The most distinctive residue at this site is an aspartate on a target helix. Arginines sit beside it and one turn before it, so a binder meets both signs of charge within a small area. The same helix also offers a glutamine and more acidic residues, while neighbouring loops and strands add some greasy surface. The target is a phospholipase D-like domain-containing protein from Actinomycetes, and the binder is an antibody Fv with a heavy and a light chain. Structures and binding outcomes alike are computed here; none come from measurements.

Target sequence: MRTKPRNGLAIGDLLAAVLLSELCAPSAELWLVSGWLTDIPVLNNQTGQYDALVGEQRRSHLLLTDVLATIADRGAELHVAIRQVDHNERFAQRIIDRVDRGKVSVYRGADLHEKFLVGDDWLMKGSMNFTWNGVQVNEEHIDLEVGRQNAAQQRLELRTRWIEVE

Starting design, heavy then light chain: VH: QVQLKESGPGLVAPSQSLSITCTVSGFSLSEYAVSWIRQPPGKGLEWLGVIWGSGYTLYNSAFLSRLSISKDNSKSQVFLKMNSLQTDDTAIYYCVRIRYDALDVWGAGTTVTVSS VL: DVLMTQTPLSLPVSLGDQASISCRSSQSLDLGGGYNTLEWYLQKPGQSPQLLIYKVSNRFSGVPDRFSGSGSGTDFTLKINRVEAEDLGLYYCFQETEKQDTFGGGTKLEIK

Predicted starting complex, target first:
């Protein structure tokens, strides 16, 4: 599934749909990989429509770290791979503050260029950074691939790169 | 429970270097960032820099040439070093924990006087 | 660098008054979708600063509900509904978005 700016399926809507699906039925293993990562609002919660799903009433929007933390609390093993720059350290601190110990691992690379999110049976990748402009404003491109084989292949490559270092 | 305590030299001569040690307890330096902030007598707060859990540092650009922040996670210590002190570097120096995008726990501060 | 300007520099009040302190940034602090990171700190006489408000409007644990924060973009306000003696001191705003961190110049809340 591909996004197009003028057909009513924006990148932000697709990201929200994927994250909402994960809130309902978390993947066992979830990877977020980005060279530039901002804690953006990802779910509109102005009427409290997601309060029951996240377990408490929050602001009018749910931030990416709020959603990821809830997914991890519900059983997902969360992995975050980022380029080592000050901007990303702020995101790393936020996720560590919100996610239970042992449920999140953060990895840092000097030369990280990938941009994707992958779960058990889906993979989302594209040209955008996880920033407000990359998700909502810029004419960016994103692919959602649904399928256990492609997702598993990507997770195996990530585990080899970031976890199984020997 | 969570505490930060600064220990510094008190009195330092101009042109010399300042070294301050921040000893922390109740949290891990590998997980939480620590900022350094100073307050000259009768003046406002001035952010100096931060060291993140990873060891990555960011400095106030006005101090970049003479300021260094480092840490030893195993000793629960963060270090501030500032070279080429002048009398206007006289201040209370604070180390502060970052949690929840905020400066949530402050040390009591240590006064450094730069005078001949 | 992001410049943070606080007004007023001094705010004399009587106990029980409302107080309002303004903080303005030289650049928008909006990270997108109305999300801003701006904090307020109180430094009581002879003490280290303490956190009052984070993320514009969230009261830190133990902070009385007479304190409220508001604003977005470049303009932010701290309000104290009924000033008490324990509220006197120096108030600072602080930003930490995508730029290096900066404090406002401070506002002294003092008895008229």
């Amino acid at each position: 599934m591909r996004t197009k700016p003028r057909n009513g399926l924006a990148i932000g809507d697709l990201l929200a749909a994927v994250l909402l699906s994960e809130l309902c039925a978390p993947s066992a293993e979830l990877w977020l990989v980005s060279g530039w990562l901002t804690d953006i609002p990802v779910l509109n919660n102005q009427t409290g429509q997601y309060d029951a799903l996240v377990g408490e009433q929050r602001r009018s929007h749910l931030l990416l770290t709020d959603v990821l933390a809830t997914i991890a609390d519900r059983g997902a093993e969360l992995h975050v791979a980022i380029r080592q720059v000050d901007h990303n350290e702020r995101f790393a601190q936020r996720i560590i503050d919100r996610v239970d110990r042992g449920k999140v691992s953060v990895y840092r690379g000097a030369d990280l260029h990938e941009k994707f999110l992958v779960g058990d049976d889906w993979l989302m990748k594209g040209s955008m950074n996880f920033t407000w402009n990359g998700v909502q404003v810029n004419e960016e491109h994103i692919d959602l691939e649904v399928g256990r084989q492609n997702a598993a292949q990507q997770r195996l490559e990530l585990r080899t790169r970031w976890i199984e270092v020997e | 429970q969570v505490q930060l305590k600064e220990s510094g030299p008190g009195l330092v001569a101009p042109s010399q270097s300042l070294s301050i040690t921040c000893t922390v307890s109740g949290f891990s330096l590998s997980e939480y960032a620590v900022s350094w902030i100073r307050q000259p007598p009768g003046k406002g707060l001035e952010w100096l820099g931060v060291i993140w859990g990873s060891g990555y540092t960011l400095y106030n650009s006005a101090f970049l040439s003479r300021l260094s922040i480092s840490k030893d996670n195993s000793k629960s210590q963060v270090f501030l070093k500032m070279n080429s002190l002048q009398t206007d570097d006289t201040a209370i120096y604070y180390c502060v924990r970052i949690r929840y995008d905020a400066l949530d726990v402050w040390g009591a501060g240590t006064t450094v006087t730069v005078s001949s | 660098d992001v410049l943070m300007t606080q007004t007023p520099l001094s705010l004399p009040v009587s106990l029980g008054d409302q107080a309002s302190i303004s903080c303005r940034s030289s650049q928008s602090l909006d990270l997108g979708g109305g999300y801003n990171t701006l904090e307020w700190y109180l430094q009581k006489p002879g003490q280290s600063p303490q956190l009052l408000i984070y993320k514009v409007s969230n009261r830190f644990s133990g902070v009385p509900d007479r304190f409220s924060g508001s604003g977005s973009g470049t303009d932010f306000t701290l309000k104290i509904n009924r000033v008490e003696a324990e509220d006197l001191g120096l108030y600072y705003c602080f930003q930490e978005t995508e730029k290096q961190d900066t404090f406002g110049g401070g506002t002294k809340l003092e008895i008229k």

Numbering runs sequentially along each chain. The distinctive aspartate is target Asp97, flanked by Arg94 and Arg98. In the starting model, heavy Arg99 forms a salt bridge with it, and heavy Trp52 lies across target Glu89, Arg90 and Gln93.

## Heavy Ser54→Gln

Heavy Ser54 sits in CDR-H2, where it hydrogen-bonds to target Glu89 and rests against Arg108. The swap keeps a polar side chain but makes it longer.

The variant is predicted to bind much more weakly, and the starting design remains the current lead. The model does not settle on a reliable placement, so there are no new contacts to read. Glutamine's extra size may be hard to fit in a spot that holds a serine.

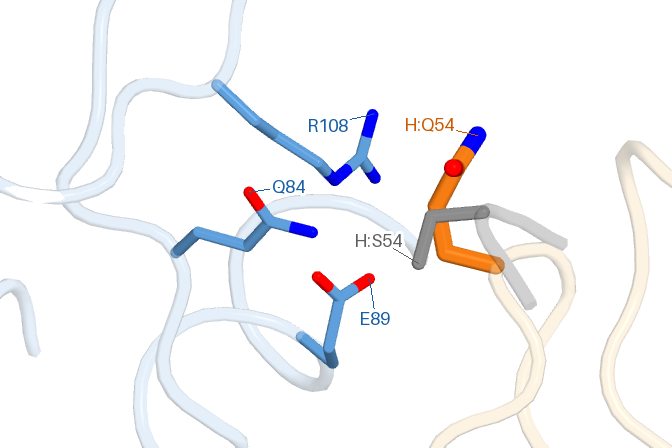
Heavy Ser54→Gln, with the old side chain in gray, the new one in orange and target Gln84, Glu89 and Arg108 in blue. Here and below, any dashes link polar atoms that lie close in one sampled model; the description keeps to bonds found in a majority of the models.

## Heavy Ala33→Leu / light Thr37→Ser

Heavy Ala33, in CDR-H1, makes a backbone hydrogen bond to target Gln93. Light Thr37, in CDR-L1, only grazes Arg94. One swap adds greasy bulk, and the other trims a small polar residue.

With both in place, the modelled interaction gets much weaker, so neither is carried forward. Again the predicted complex is too uncertain to give contacts. Leucine's bulk could disturb the close approach to Gln93, but the two swaps are not separated here.

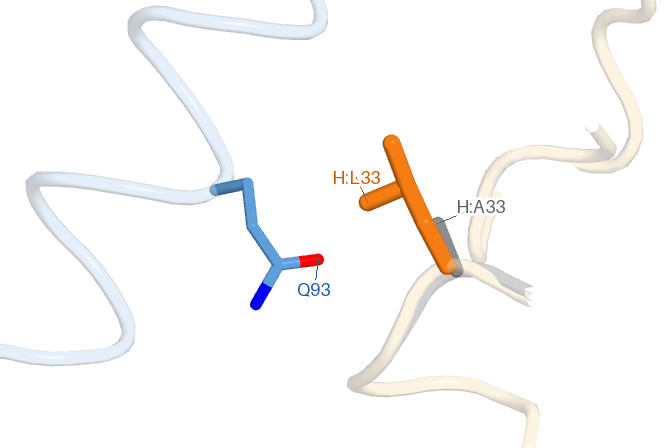
Heavy Ala33→Leu laid onto the earlier design's pose, with target Gln93 drawn.

## Light Glu98→His

Light Glu98, in CDR-L3, lies against target His87. The swap replaces its negative charge with an aromatic ring that is mostly neutral.

Predicted binding is essentially unchanged, and the current lead keeps Glu98. The histidine finds no lasting contact with the target. This suggests that the original contact with His87 contributes little.

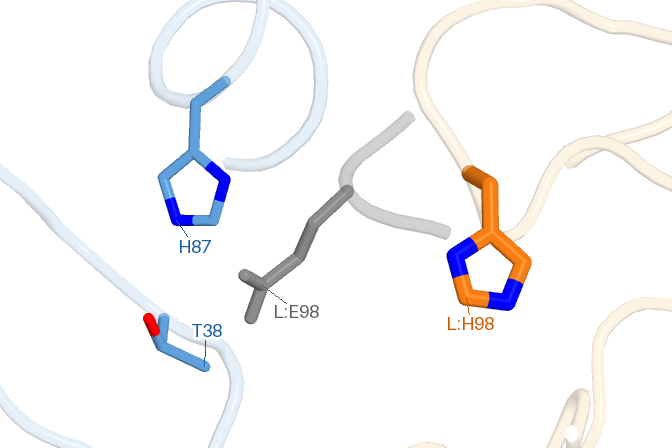
Light Glu98→His, with target Thr38 and His87 drawn.

## Heavy Asp101→Thr

Heavy Asp101, in CDR-H3, lies against target Arg94 and forms a salt bridge with it. Threonine is of similar size but carries no charge.

This variant is predicted to bind far more weakly, and Asp101 stays. No dependable pose emerges to show what threonine does instead. The likely reason is the loss of a negative charge facing an arginine.

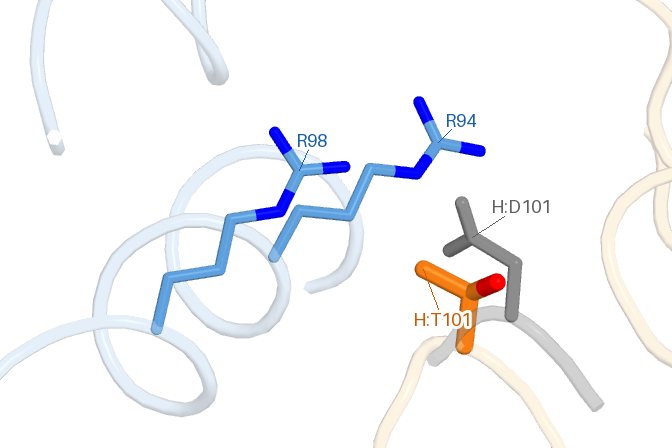
Heavy Asp101→Thr, with target Arg94 and Arg98 drawn.

## Light Thr37→Tyr

Light Thr37 makes only marginal contact with target Arg94. Here it becomes a large aromatic residue that still carries a hydroxyl.

The modelled interaction gets stronger, and this variant becomes the current lead. Tyr37 hydrogen-bonds to target Asp39 and Arg98 and lies against Leu63 and Arg94. Elsewhere, heavy Gly53 gains a backbone hydrogen bond to Gln93 and heavy Tyr56 gains one to Gln84, while heavy Trp52 loses its hydrogen bond to Asp86. Tyrosine probably suits this spot because it offers both a broad ring and a polar group where threonine barely reaches.

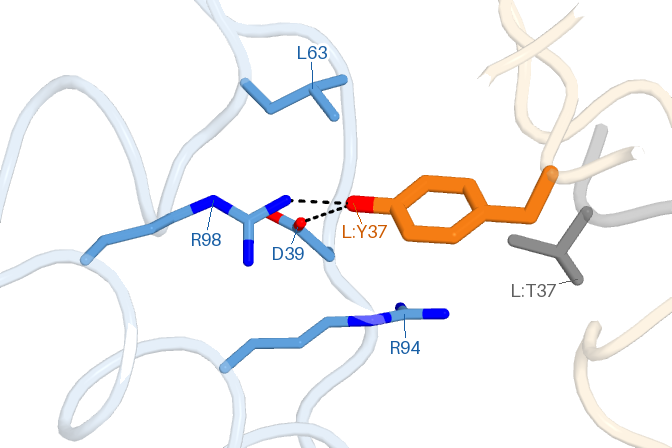
Light Thr37→Tyr, with target Asp39, Leu63, Arg94 and Arg98 drawn.

## Heavy Gly53→Ser

Heavy Gly53, in CDR-H2, now makes a backbone hydrogen bond to target Gln93. The swap adds a small hydroxyl side chain.

It is predicted to bind more tightly, and Ser53 joins the current lead. The backbone bond remains, and a second hydrogen bond to Gln93 appears. Heavy Tyr100 also comes to rest on Arg98. A small polar group beside a glutamine is a plausible source of the gain.

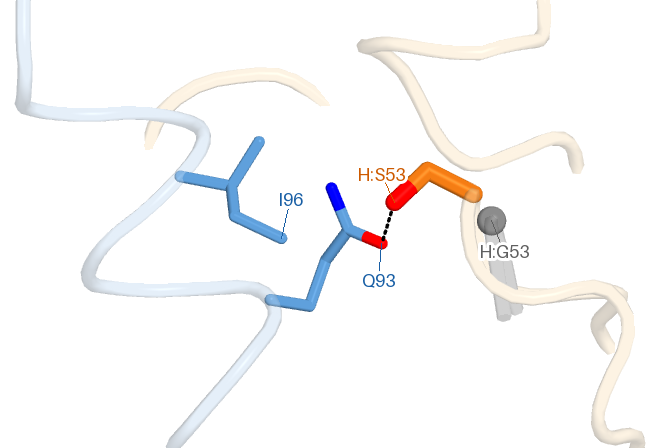
Heavy Gly53→Ser, with target Gln93 and Ile96 drawn.

## Light Asp101→Tyr

Light Asp101, in CDR-L3, forms a salt bridge with target Arg90. Tyrosine is larger, aromatic and uncharged.

The prediction is much weaker binding, so Asp101 is retained. Tyr101 makes only glancing contact with Asp86 and Arg90, and heavy Ser53 loses its backbone hydrogen bond to Gln93. Either the missing charge or the added bulk could be responsible; the contacts do not decide between them.

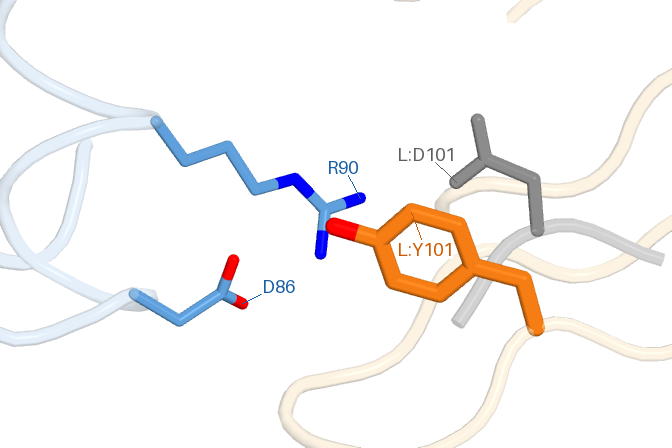
Light Asp101→Tyr, with target Asp86 and Arg90 drawn.

## Heavy Ser54→Gly

In the current lead, heavy Ser54 still hydrogen-bonds to target Glu89 but no longer rests on Arg108. Glycine removes the side chain altogether.

The modelled interaction becomes far weaker, and Ser54 remains. Gly54 lies only at the edge of Glu89 and Arg108. Without a hydroxyl, it cannot replace the side-chain hydrogen bond, which probably accounts for at least part of the loss.

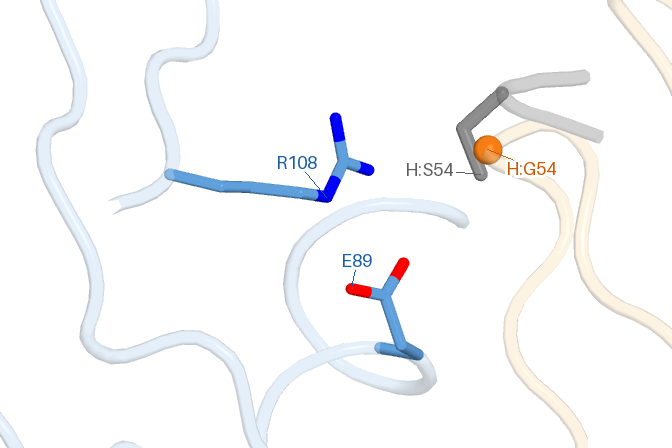
Heavy Ser54→Gly, with target Glu89 and Arg108 drawn.

## Heavy Leu58→His / heavy Tyr100→Leu

Heavy Leu58, in CDR-H2, barely meets target Asp86 and Arg90. Heavy Tyr100, in CDR-H3, makes a backbone hydrogen bond to Asp97 and lies against Asp97 and Arg98.

Together the swaps are predicted to bind more tightly, and both enter the current lead. His58 now lies against Asp86, while Leu100 keeps all the contacts listed for Tyr100. Heavy Trp52 regains its hydrogen bond to Asp86, though light Thr97 loses a backbone hydrogen bond to Arg90. A polar histidine may suit the acidic Asp86 better than leucine does, but the gain cannot be assigned to either swap.

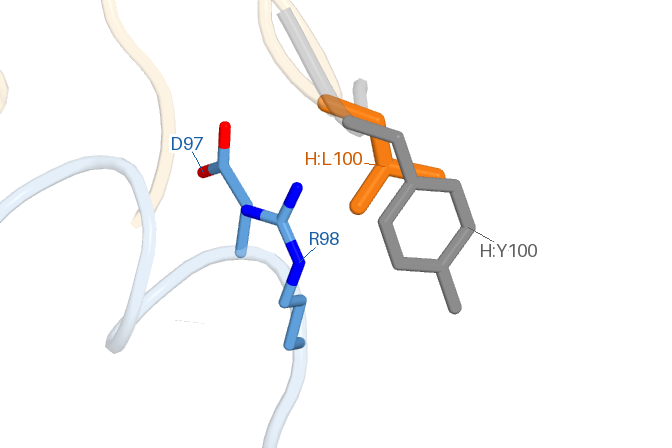
Heavy Tyr100→Leu, with target Asp97 and Arg98 drawn.

## Heavy Leu100→Ile / light Asn58→Ser

Heavy Leu100 has the backbone hydrogen bond to target Asp97 and side-chain contact with Asp97 and Arg98. Light Asn58, in CDR-L2, has no lasting contact with the target.

No real change in binding is predicted, and neither swap is kept. Ile100 preserves the backbone hydrogen bond but not the side-chain contacts, and Ser58 remains uninvolved. The backbone bond, which does not depend on the side chain's own chemistry, may be what matters more at position 100.

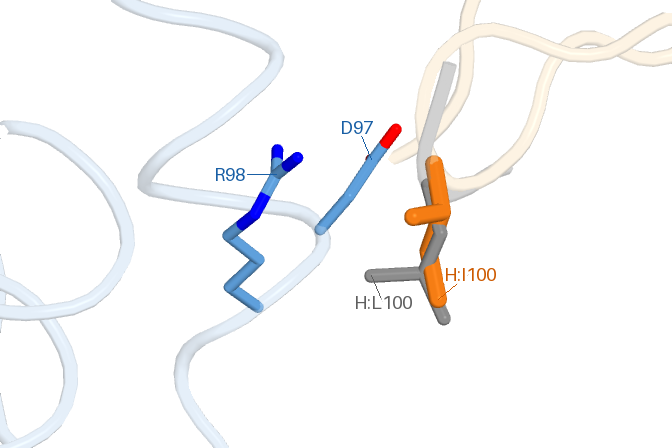
Heavy Leu100→Ile, with target Asp97 and Arg98 drawn.

## Heavy Tyr32→Lys / heavy Ile98→Met

Heavy Tyr32, in CDR-H1, sits at the fringe of target Gln93 and Asp97. Heavy Ile98, in CDR-H3, is similarly marginal to Asp97. The first swap brings a positive charge, the second a more flexible greasy chain.

This pair strengthens the modelled interaction, and both swaps are carried forward in the current lead. Lys32 forms a salt bridge with Asp97, whereas Met98 still has only slight contact, with Arg90 and Asp97. Heavy Asp101 also gains a salt bridge with Arg90. The new opposite-charge pair is a reasonable explanation, though methionine's share is unknown.

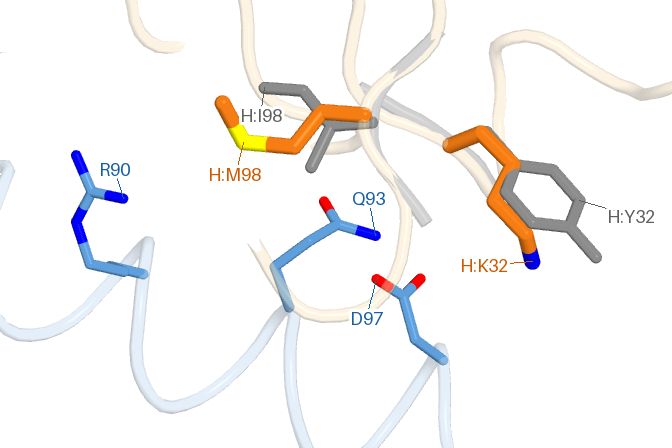
Heavy Tyr32→Lys and heavy Ile98→Met, with target Arg90, Gln93 and Asp97 drawn.

## Light Asp101→Lys

Light Asp101 again holds its salt bridge with target Arg90. Lysine reverses the charge.

Surprisingly, predicted binding stays about level, and the current lead keeps Asp101. Lys101 sits near Arg90 with the same charge, which should be unfavourable. However, light Glu96 now forms a salt bridge with Arg90, and light Thr97 adds a backbone hydrogen bond to it. These may offset the lost pair.

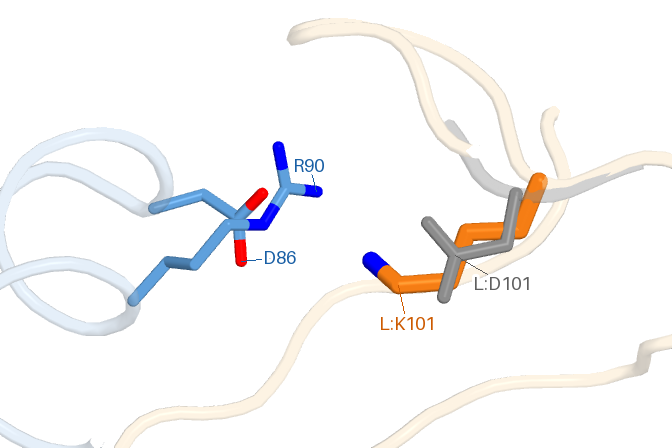
Light Asp101→Lys, with target Asp86 and Arg90 drawn.

## Light Thr97→Glu

Light Thr97, in CDR-L3, has only slight contact with target Arg90. Glutamate offers a negative charge to that arginine.

The result is a near tie, so Thr97 stays. Glu97 remains just as marginal to Arg90 and forms no salt bridge. An opposite charge seems to add little when it does not engage its partner.

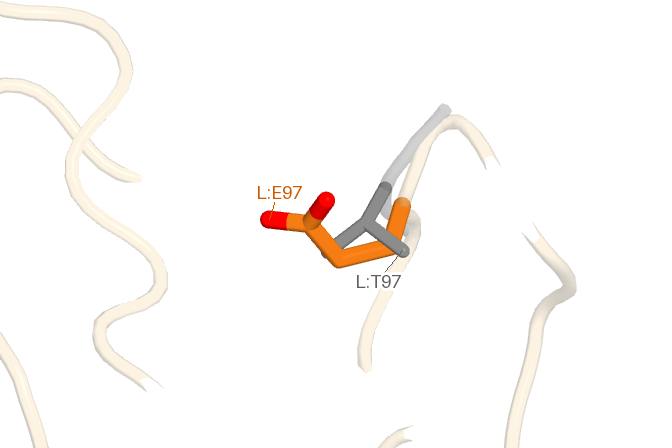
Light Thr97→Glu, with no target residue close enough to be drawn.

## Light Lys55→His

Light Lys55, in CDR-L2, sits close to target Arg58 and Arg98, all of them positively charged. Histidine reduces that clash of charge.

Even so, the prediction barely moves, and Lys55 remains. His55 makes no lasting contact, and light Glu98 loses its contact with His87. Relieving the repulsion may bring little because nothing favourable replaces it.

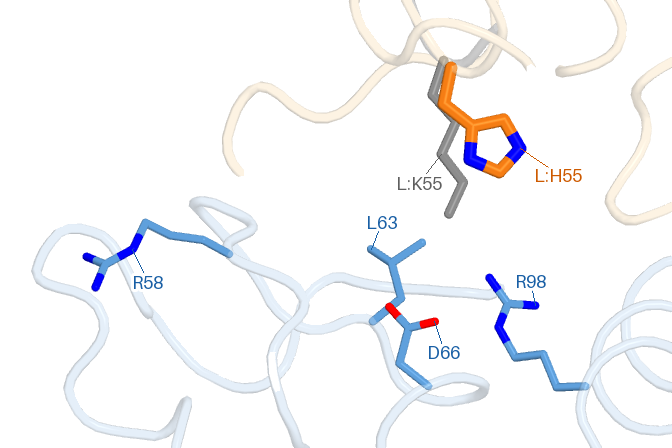
Light Lys55→His, with target Arg58, Leu63, Asp66 and Arg98 drawn.

## The overall best

The best design is the current lead as it now stands, with light Thr37→Tyr and heavy Gly53→Ser, Leu58→His, Tyr100→Leu, Tyr32→Lys and Ile98→Met. It is predicted to bind far more tightly than the starting design.

Final design, heavy then light chain: VH: QVQLKESGPGLVAPSQSLSITCTVSGFSLSEKAVSWIRQPPGKGLEWLGVIWSSGYTHYNSAFLSRLSISKDNSKSQVFLKMNSLQTDDTAIYYCVRMRLDALDVWGAGTTVTVSS VL: DVLMTQTPLSLPVSLGDQASISCRSSQSLDLGGGYNYLEWYLQKPGQSPQLLIYKVSNRFSGVPDRFSGSGSGTDFTLKINRVEAEDLGLYYCFQETEKQDTFGGGTKLEIK

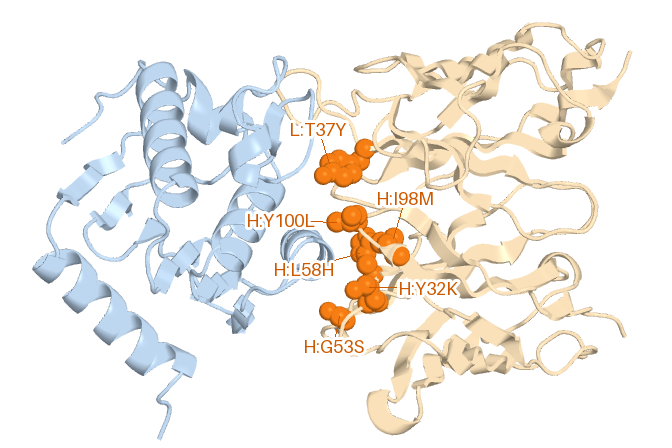
The whole final complex, with the target in pale blue, the binder in pale orange and the side chains that differ from the start as orange spheres.

## What this target wants from a binder

The predictions favor matching the helix's alternating charges. Heavy position 101 wants an aspartate facing target Arg94 and Arg90; uncharged threonine fares badly. Lysine at heavy 32 looks useful against Asp97, though it was tested only alongside Met98.

Heavy 54 favors a small hydroxyl side chain near Glu89, since both longer glutamine and bare glycine are predicted to cost much. Serine at heavy 53 suits Gln93. At light 37, tyrosine is favored for its reach across Asp39, Leu63, Arg94 and Arg98.

Other lessons are less certain. Histidine at heavy 58 and leucine at heavy 100 improve the prediction only as a pair, and isoleucine at 100 does about as well in a variant that also changes light 58. Bulk at heavy 33 is best avoided, although leucine was never tried there alone. Light 101 accepts aspartate or lysine but not tyrosine, so charge pairing alone does not explain that position. Light 55, 97 and 98 tolerate the swaps tried and offer little predicted gain.